Target, a bacterial CheY-like response regulator receiver domain: MRRKTMNILVIEDDEDKSKKIEEFISLEFPAANVQLAKSLNSGLKALIAGSEVLDIVLVDMSMPTYDISQQEPSGGAPESFAGRELLAQMRLRSINVPTIVVTMFDSFGETPKRVSLEQLIADLKSRYSPPFKGFVYYNSAQEGWRSALKQLIAESNALARK

Starting nanobody: QVQLQESGGGLVQPGGSLRLSCAASGSIAGDNVMGWYRQTPGNQRELVATILDDGFAFYADSLKGRFTISRENAENTVYLQMNSLKPEDTAIYYCKYLLVDDNFDLYDYWGQGTQVTVSS

Modelled complex:
């Protein structure tokens, strides 16, 4: 019945980025139910718990394996490709929730990293679609990526209207 | 090695309420998700609700508002409060415990089920 209310999982450990993503969602999709996870492990757990009702997953490419806590003060070894591992786990389990990678690749604007990024995007698209839906470059100094994210979320939600 | 014990099922009139509970024991250390599923004869098990250890819950859209999932982490027990019960809620209700290990391997454990029957 409440098909306009979206359930969104955000998997992001950077406090400033996650806050700005949550602010964006509250402005553009004010009825959305947003769950935040700050590691690969907690994100996968939330994804599994909500896999039949989640509408969108927003995930960073790099995050710690575990939430930072007294038991895991470092969060474990960082996962450089934690977003790809999440997509792989989703694929393995046939979880087809549309997943958008939101990353700060503006810090990779140099040519060697740009080539690596293009190869990564092609790999994600070829191997993990679904659930891979798209890629958004996040830049905290600019707001242009908000329109890209809004468009991808709207495209992903269009199936629920039909 | 996880054992699940459901309780709280039974016969109830339409409009009534039931509270299901499920206690997990055994090798239960670690990250987990608990939940409730239900099944009618000839159909696949369907989601009712799941709940994370921090209390965040997910519900099947058709059941939201009538059913409430909760958990008590100290006793590794999950509850399902079912209100305004209808004959179509008649089913076997299964507790699910999902263990997530350090390698992201998932281990599903299911209870034996508890019958809920809603009839006048």
């Amino acid at each position: 019945m409440r098909r306009k209310t979206m359930n969104i999982l955000v998997i992001e450990d950077d406090e400033d980025k996650s806050k700005k993503i949550e602010e964006f969602i509250s402005l553009e999709f004010p009825a959305a139910n947003v769950q935040l996870a700050k590691s690969l492990n907690s994100g996968l757990k939330a994804l599994i718990a909500g896999s039949e009702v989640l509408d969108i997953v927003l995930v960073d490419m790099s995050m710690p394996t575990y939430d930072i806590s007294q038991q895991e003060p470092s969060g474990g070894a960082p996962e450089s490709f934690a977003g790809r591992e999440l997509l792989a786990q989703m694929r393995l389990r046939s979880i087809n929730v549309p997943t958008i990678v939101v990353t700060m690749f503006d810090s990779f604007g140099e040519t060697p990293k740009r080539v690596s990024l293009e190869q990564l995007i092609a790999d994600l698209k070829s191997r993990y679609s679904p659930p891979f839906k798209g890629f958004v470059y996040y830049n905290s100094a600019q707001e242009g990526w908000r329109s890209a994210l809004k468009q991808l979320i709207a495209e992903s939600n269009a199936l629920a209207r039909k | 090695q996880v054992q699940l014990q459901e309780s709280g099922g039974g016969l109830v009139q339409p409009g009534g309420s039931l509270r299901l509970s499920c206690a997990a024991s055994g090798s239960i250390a670690g990250d987990n998700v608990m939940g409730w599923y239900r099944q009618t004869p000839g159909n696949q098990r369907e989601l009712v609700a799941t709940i994370l250890d921090d209390g965040f819950a997910f519900y099947a859209d058709s059941l939201k508002g009538r059913f409430t999932i909760s958990r008590e982490n100290a006793e590794n027990t999950v509850y399902l409060q079912m209100n305004s019960l209808k004959p179509e809620d008649t089913a076997i209700y299964y507790c699910k415990y999902l263990l997530v290990d350090d390698n992201f391997d998932l281990y599903d454990y299911w209870g034996q089920g508890t019958q809920v029957t809603v009839s006048s």

The site centres on the target helix running from Asn41 to Gly50. Around it lie a strand carrying Gln35, a loop carrying Glu52, Val53 and Leu54, and another helix carrying Gln89 and Arg93. Numbering is sequential along each chain and follows no antibody scheme. All structures and binding effects here are computed estimates that experiments would have to confirm.

## Variant 1: Asp54Tyr

Modelling suggests that Asp54Tyr, in CDR2, leaves recognition of the target about the same. The aspartate only grazes target Gln35, while the tyrosine lies against target Ser42 and hydrogen-bonds to its backbone. The added contact brings no clear benefit, and the starting design remains the incumbent.

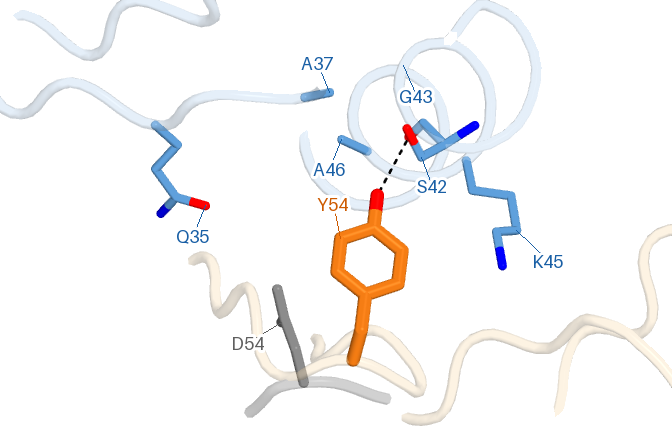
Asp54Tyr, with the old side chain in gray, the new one in orange and target residues, including Gln35 and Ser42, in blue. Only one of the repeated predictions is pictured each time, with dashes for its possible hydrogen bonds; some don't hold up in repeat predictions, and the text doesn't count them.

## Variant 2: Asp102Arg

Once Asp102Arg is introduced in CDR3, the predicted interaction strengthens. The aspartate brushes target Tyr66, and the arginine makes no lasting contact, although binder Phe56 now reaches target Asn33. The contacts do not readily explain the gain, which may come from the change in charge. This variant becomes the incumbent.

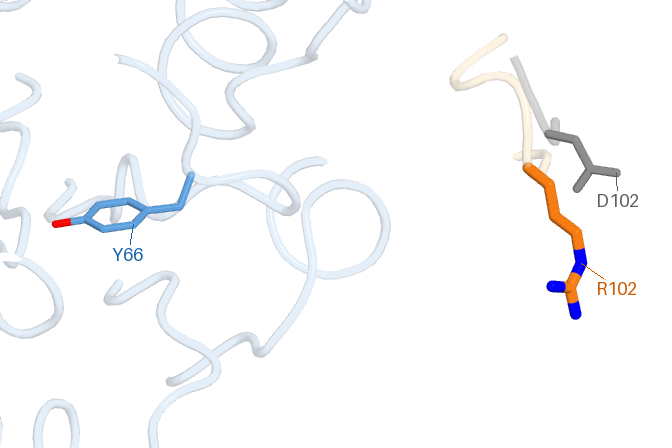
Asp102Arg beside target Tyr66.

## Variant 3: Thr50Ile

Thr50Ile, in CDR2, leaves the nanobody a far weaker binder in prediction. The threonine hydrogen-bonds to the backbone of target Ala49, and with isoleucine the complex cannot be modelled reliably. Isoleucine is larger and lacks the hydroxyl, so the lost bond, crowding or both may be responsible. Thr50 stays.

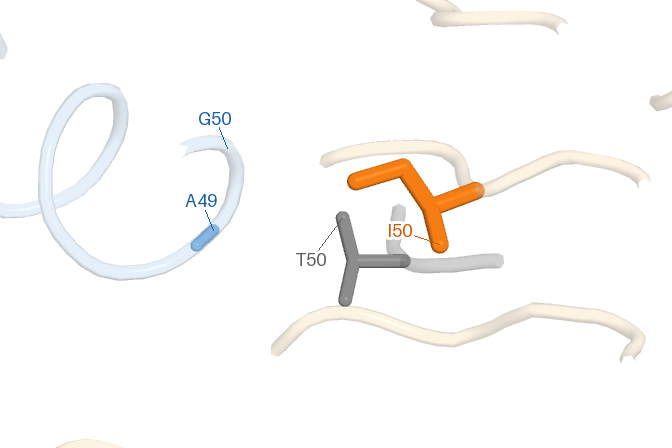
Thr50Ile beside target Ala49 and Gly50.

## Variant 4: Phe56Leu

If Phe56Leu is applied in CDR2, binding is expected to go up. The ring spans target Asn33, Val34 and Gln35, whereas leucine keeps only Gln35. Binder Phe58 gains target Ala46, and binder Phe104 loses target Leu40. The smaller side chain may let CDR2 settle closer to the helix. The swap is carried forward.

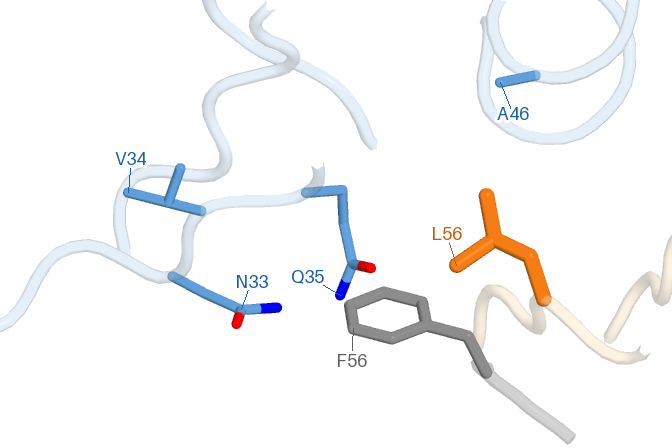
Phe56Leu with target Asn33, Val34, Gln35 and Ala46.

## Variant 5: Asp31Asn

The nanobody with Asp31Asn, in CDR1, is predicted to bind less avidly than the incumbent. The salt bridge to target Lys45 becomes a neutral hydrogen bond, and binder Tyr37 loses its hydrogen bond to target Glu52. At this side-chain length, an amide seems a poorer partner for the lysine than a carboxylate. Asp31 stays.

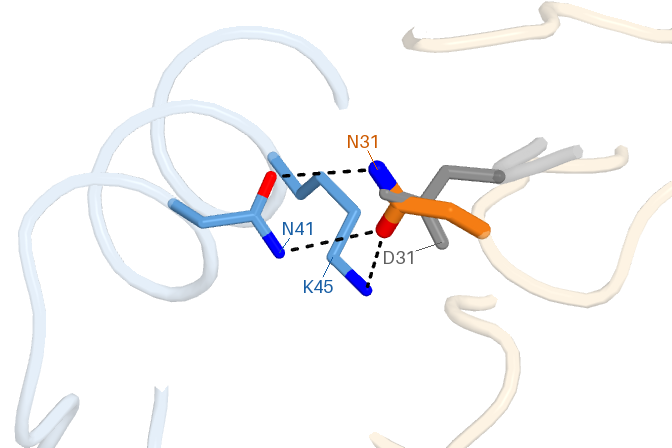
Asp31Asn with target Asn41 and Lys45.

## Variant 6: Phe104Leu

The model suggests that Phe104Leu, in CDR3, hinders recognition. Both residues touch target Asn41 and form a backbone hydrogen bond to target Arg93, but leucine falls short of target Leu44 and Gln89. In this arrangement, the ring's wider reach probably helps. The swap is dropped.

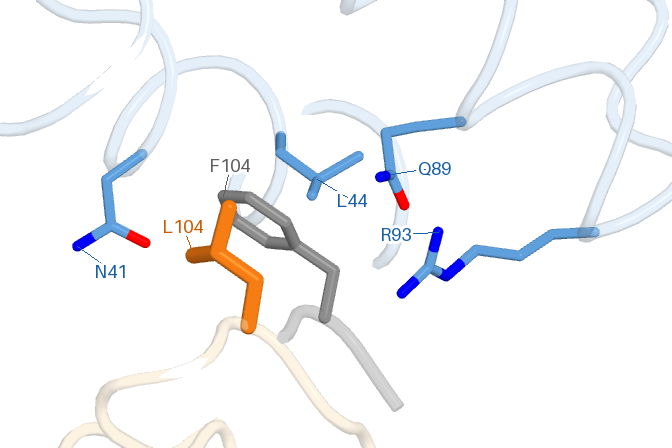
Phe104Leu with target Asn41, Leu44, Gln89 and Arg93.

## Variant 7: Leu52Gln

With Leu52Gln in CDR2, the computed interaction weakens sharply. Leucine rests against target Lys45, Ala46 and Ala49, while the glutamine variant finds no dependable placement on the target. A long side chain ending in an amide may be hard to bury against small alanines that offer no side-chain hydrogen bonds. The incumbent stands.

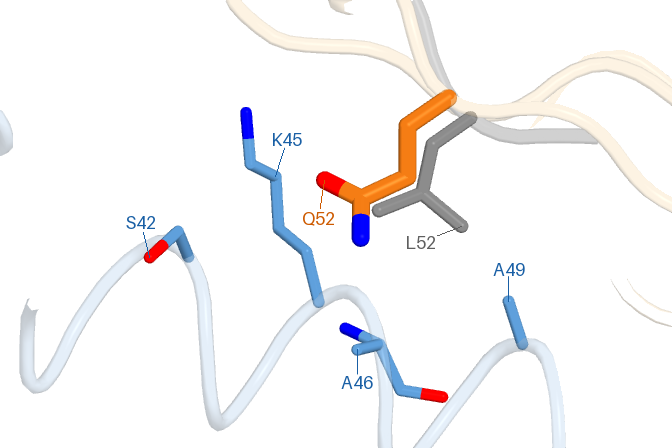
Leu52Gln with target Ser42, Lys45, Ala46 and Ala49.

## Variant 8: Val33Ile

Val33Ile, in CDR1, makes the nanobody a stronger predicted binder. In the incumbent, valine touches only target Ala49; isoleucine keeps that contact and extends to target Ile48. The extra methylene plausibly fills a small hydrophobic gap along the helix. This variant takes over as the incumbent.

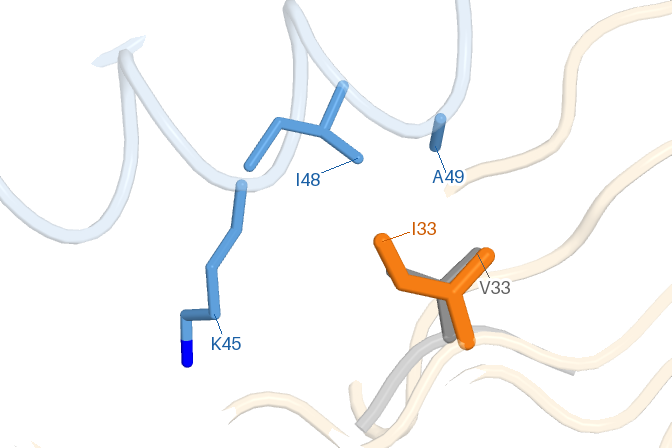
Val33Ile with target Lys45, Ile48 and Ala49.

## Variant 9: Leu52Thr

When Leu52Thr is applied, predicted binding goes up. Threonine retains target Lys45 but gives up the leucine's contacts with Ala46 and Ala49. Binder Ile33 and Asp53 now press against Lys45, and binder Asp31 gains a hydrogen bond to target Asn41, although the bond from binder Tyr37 to target Glu52 is lost.

A compact residue may let its neighbours close around the lysine. It also suggests that glutamine's trouble was length or shape more than polarity alone, though glutamine was tried before Ile33 was present. Thr52 is carried forward.

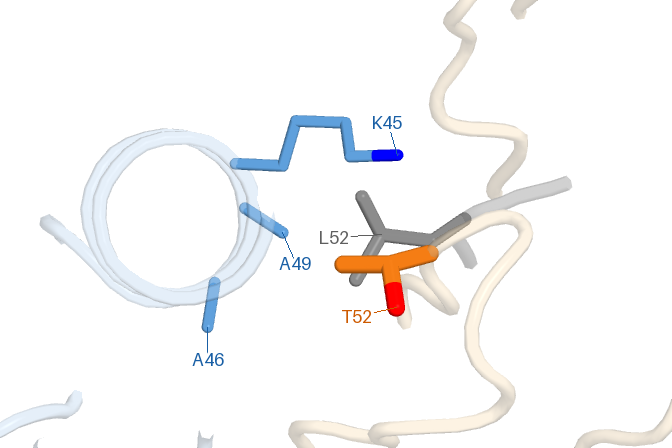
Leu52Thr with target Lys45, Ala46 and Ala49.

## Variant 10: Arg102Gln

With Arg102Gln, the nanobody is expected to bind about as avidly as the incumbent. Arginine at most skims target Tyr66, and glutamine has no consistent partner. Since a neutral residue does as well, the earlier gain here may owe more to removing aspartate than to adding a positive charge. Arg102 stays.

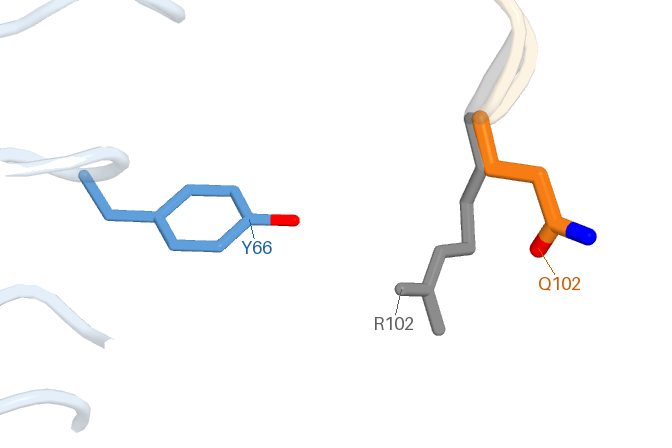
Arg102Gln beside target Tyr66.

## Variant 11: Ile33Tyr

The model indicates that Ile33Tyr severely hinders recognition. Tyrosine keeps target Ile48 and Ala49 but loses Lys45, and binder Leu56 loses target Ala37. Other changes look helpful: binder Thr52 reaches target Ala46, binder Phe104 reaches target Gln89, and binder Asp54 no longer sits near the like-charged target Asp67. Even so, the ring appears too bulky for a space that suits isoleucine, and the swap is dropped.

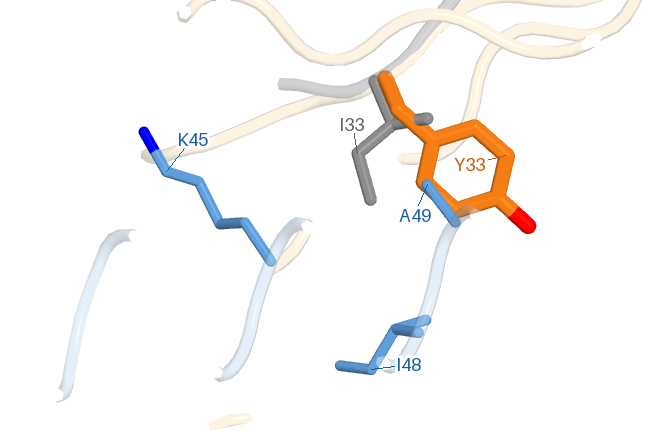
Ile33Tyr with target Lys45, Ile48 and Ala49.

## Variant 12: Asp31Gln

Once Asp31Gln is introduced, the predicted interaction persists essentially unaltered. Glutamine gives up the salt bridge but hydrogen-bonds to both target Asn41 and Lys45, while binder Phe104 gains target Lys45 and Ile48. The charge therefore seems dispensable here. Greater reach may let glutamine compensate where asparagine does not, though the two were tried in different incumbents. Asp31 stays.

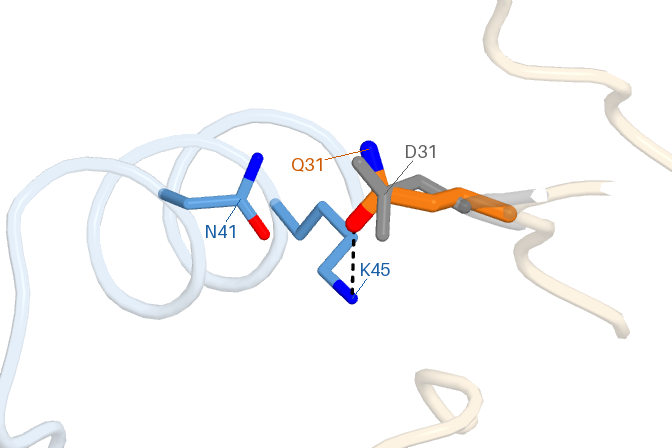
Asp31Gln with target Asn41 and Lys45.

## Variant 13: Phe104Asn

Phe104Asn leaves the nanobody a roughly equal binder in prediction. Asparagine loses target Asn41, Leu44 and the backbone bond to Arg93, touching target Leu92 instead, and binder Tyr37 regains its bond to target Glu52. The contacts do not show why asparagine is tolerated when leucine is not; a shifted binding arrangement may compensate. The incumbent keeps Phe104.

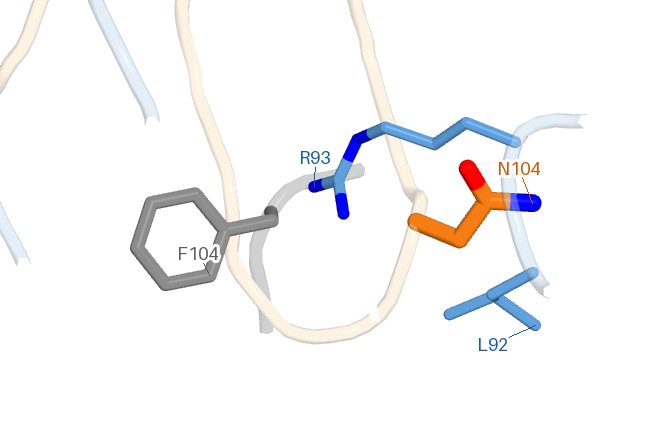
Phe104Asn with target Leu92 and Arg93, the old binder laid onto the new pose.

## Variant 14: Asn32Ser

If Asn32Ser is applied in CDR1, computed binding stays flat. Asparagine has only marginal contact with target Lys45, and serine holds none, while binder Asp54 picks up target Ser42. This side chain seems to contribute little directly, and the swap is not kept.

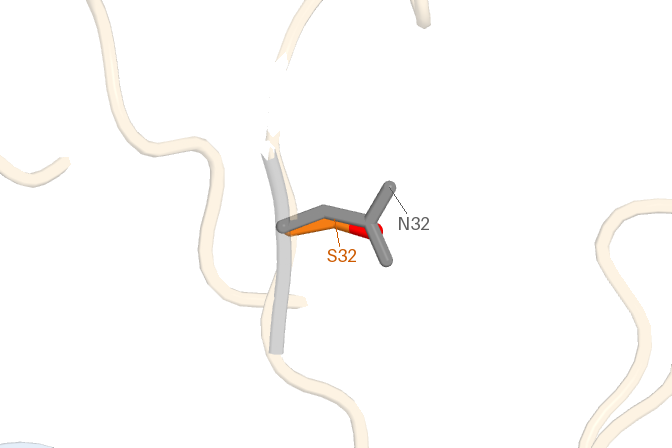
Asn32Ser, with no target residue close enough to be drawn.

## Variant 15: Phe58Asn

The nanobody with Phe58Asn, in CDR2, is predicted to bind far less avidly than the incumbent. The ring covers target Gln35, Ala46, Ala49, Gly50, Val53 and Leu54. Asparagine hydrogen-bonds to Gln35 but otherwise keeps only Gly50 and Val53, and binder Leu56 loses target Ala37. The new polar bond apparently cannot replace broad nonpolar burial. Phe58 stays.

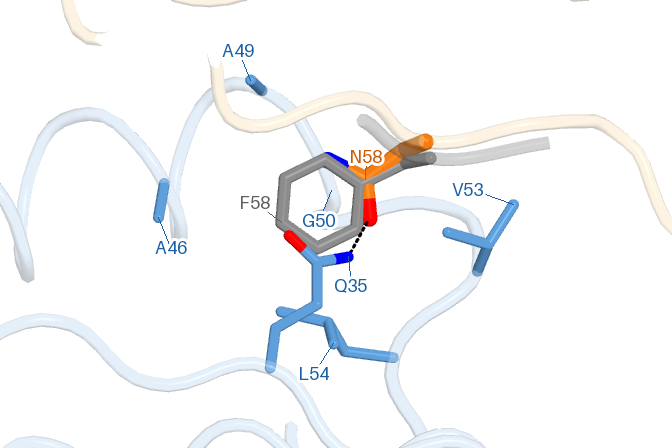
Phe58Asn with target Gln35, Ala46, Ala49, Gly50, Val53 and Leu54.

## Variant 16: Ala29Ser

Modelling suggests that Ala29Ser, in CDR1, does not appreciably affect recognition. Neither residue engages the target in any sustained way, so the added hydroxyl has no evident partner there. The incumbent stands.

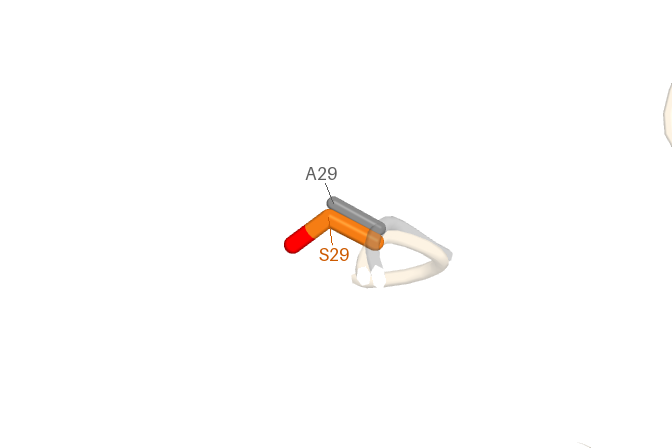
Ala29Ser, with no target residue near enough to appear.

## The resulting design

The best design overall: QVQLQESGGGLVQPGGSLRLSCAASGSIAGDNIMGWYRQTPGNQRELVATITDDGLAFYADSLKGRFTISRENAENTVYLQMNSLKPEDTAIYYCKYLLVDRNFDLYDYWGQGTQVTVSS

It carries Val33Ile, Leu52Thr, Phe56Leu and Asp102Arg. It is predicted to bind far better than the starting nanobody, and its interface is modelled with confidence.

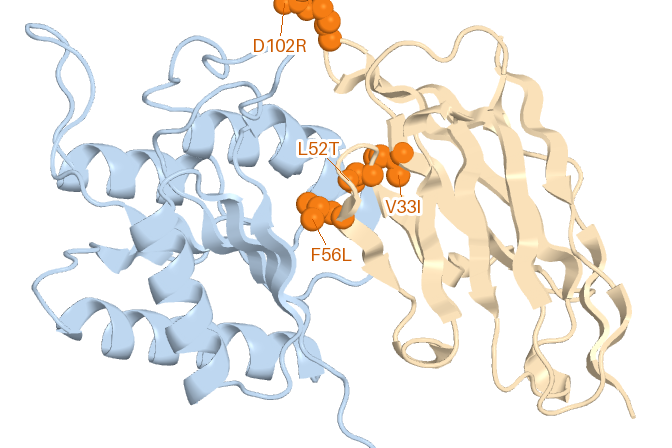
The whole final complex, with the target in pale blue, the binder in pale orange and side chains that differ from the start as orange spheres.

## What the target wants

The predictions favor a close fit along the target helix carrying Lys45, Ile48 and Ala49. At its end, they favor a broad hydrophobic side chain like binder Phe58, with binder Thr50 bonding to the Ala49 backbone. Binder position 33 does best with isoleucine, 52 with compact threonine, and 56 with leucine against the strand.

Target Lys45 forms salt bridges with binder Asp31, Asp53 and Asp54, although glutamine also serves at 31 and tyrosine is tolerated at 54 in the starting design. In CDR3, binder Leu106 meets target Ile48 and binder Phe104 meets target Asn41, Leu44 and Arg93, but asparagine at 104 fares similarly. The swaps tried at binder positions 29 and 32 matter little.

The predictions most strongly disfavor isoleucine at binder position 50, glutamine at 52, tyrosine at 33 and asparagine at 58. Less severely, they argue against asparagine at 31, leucine at 104 and aspartate at 102. Overall, they favor side chains sized to let their neighbours fit, even where that means fewer contacts of their own.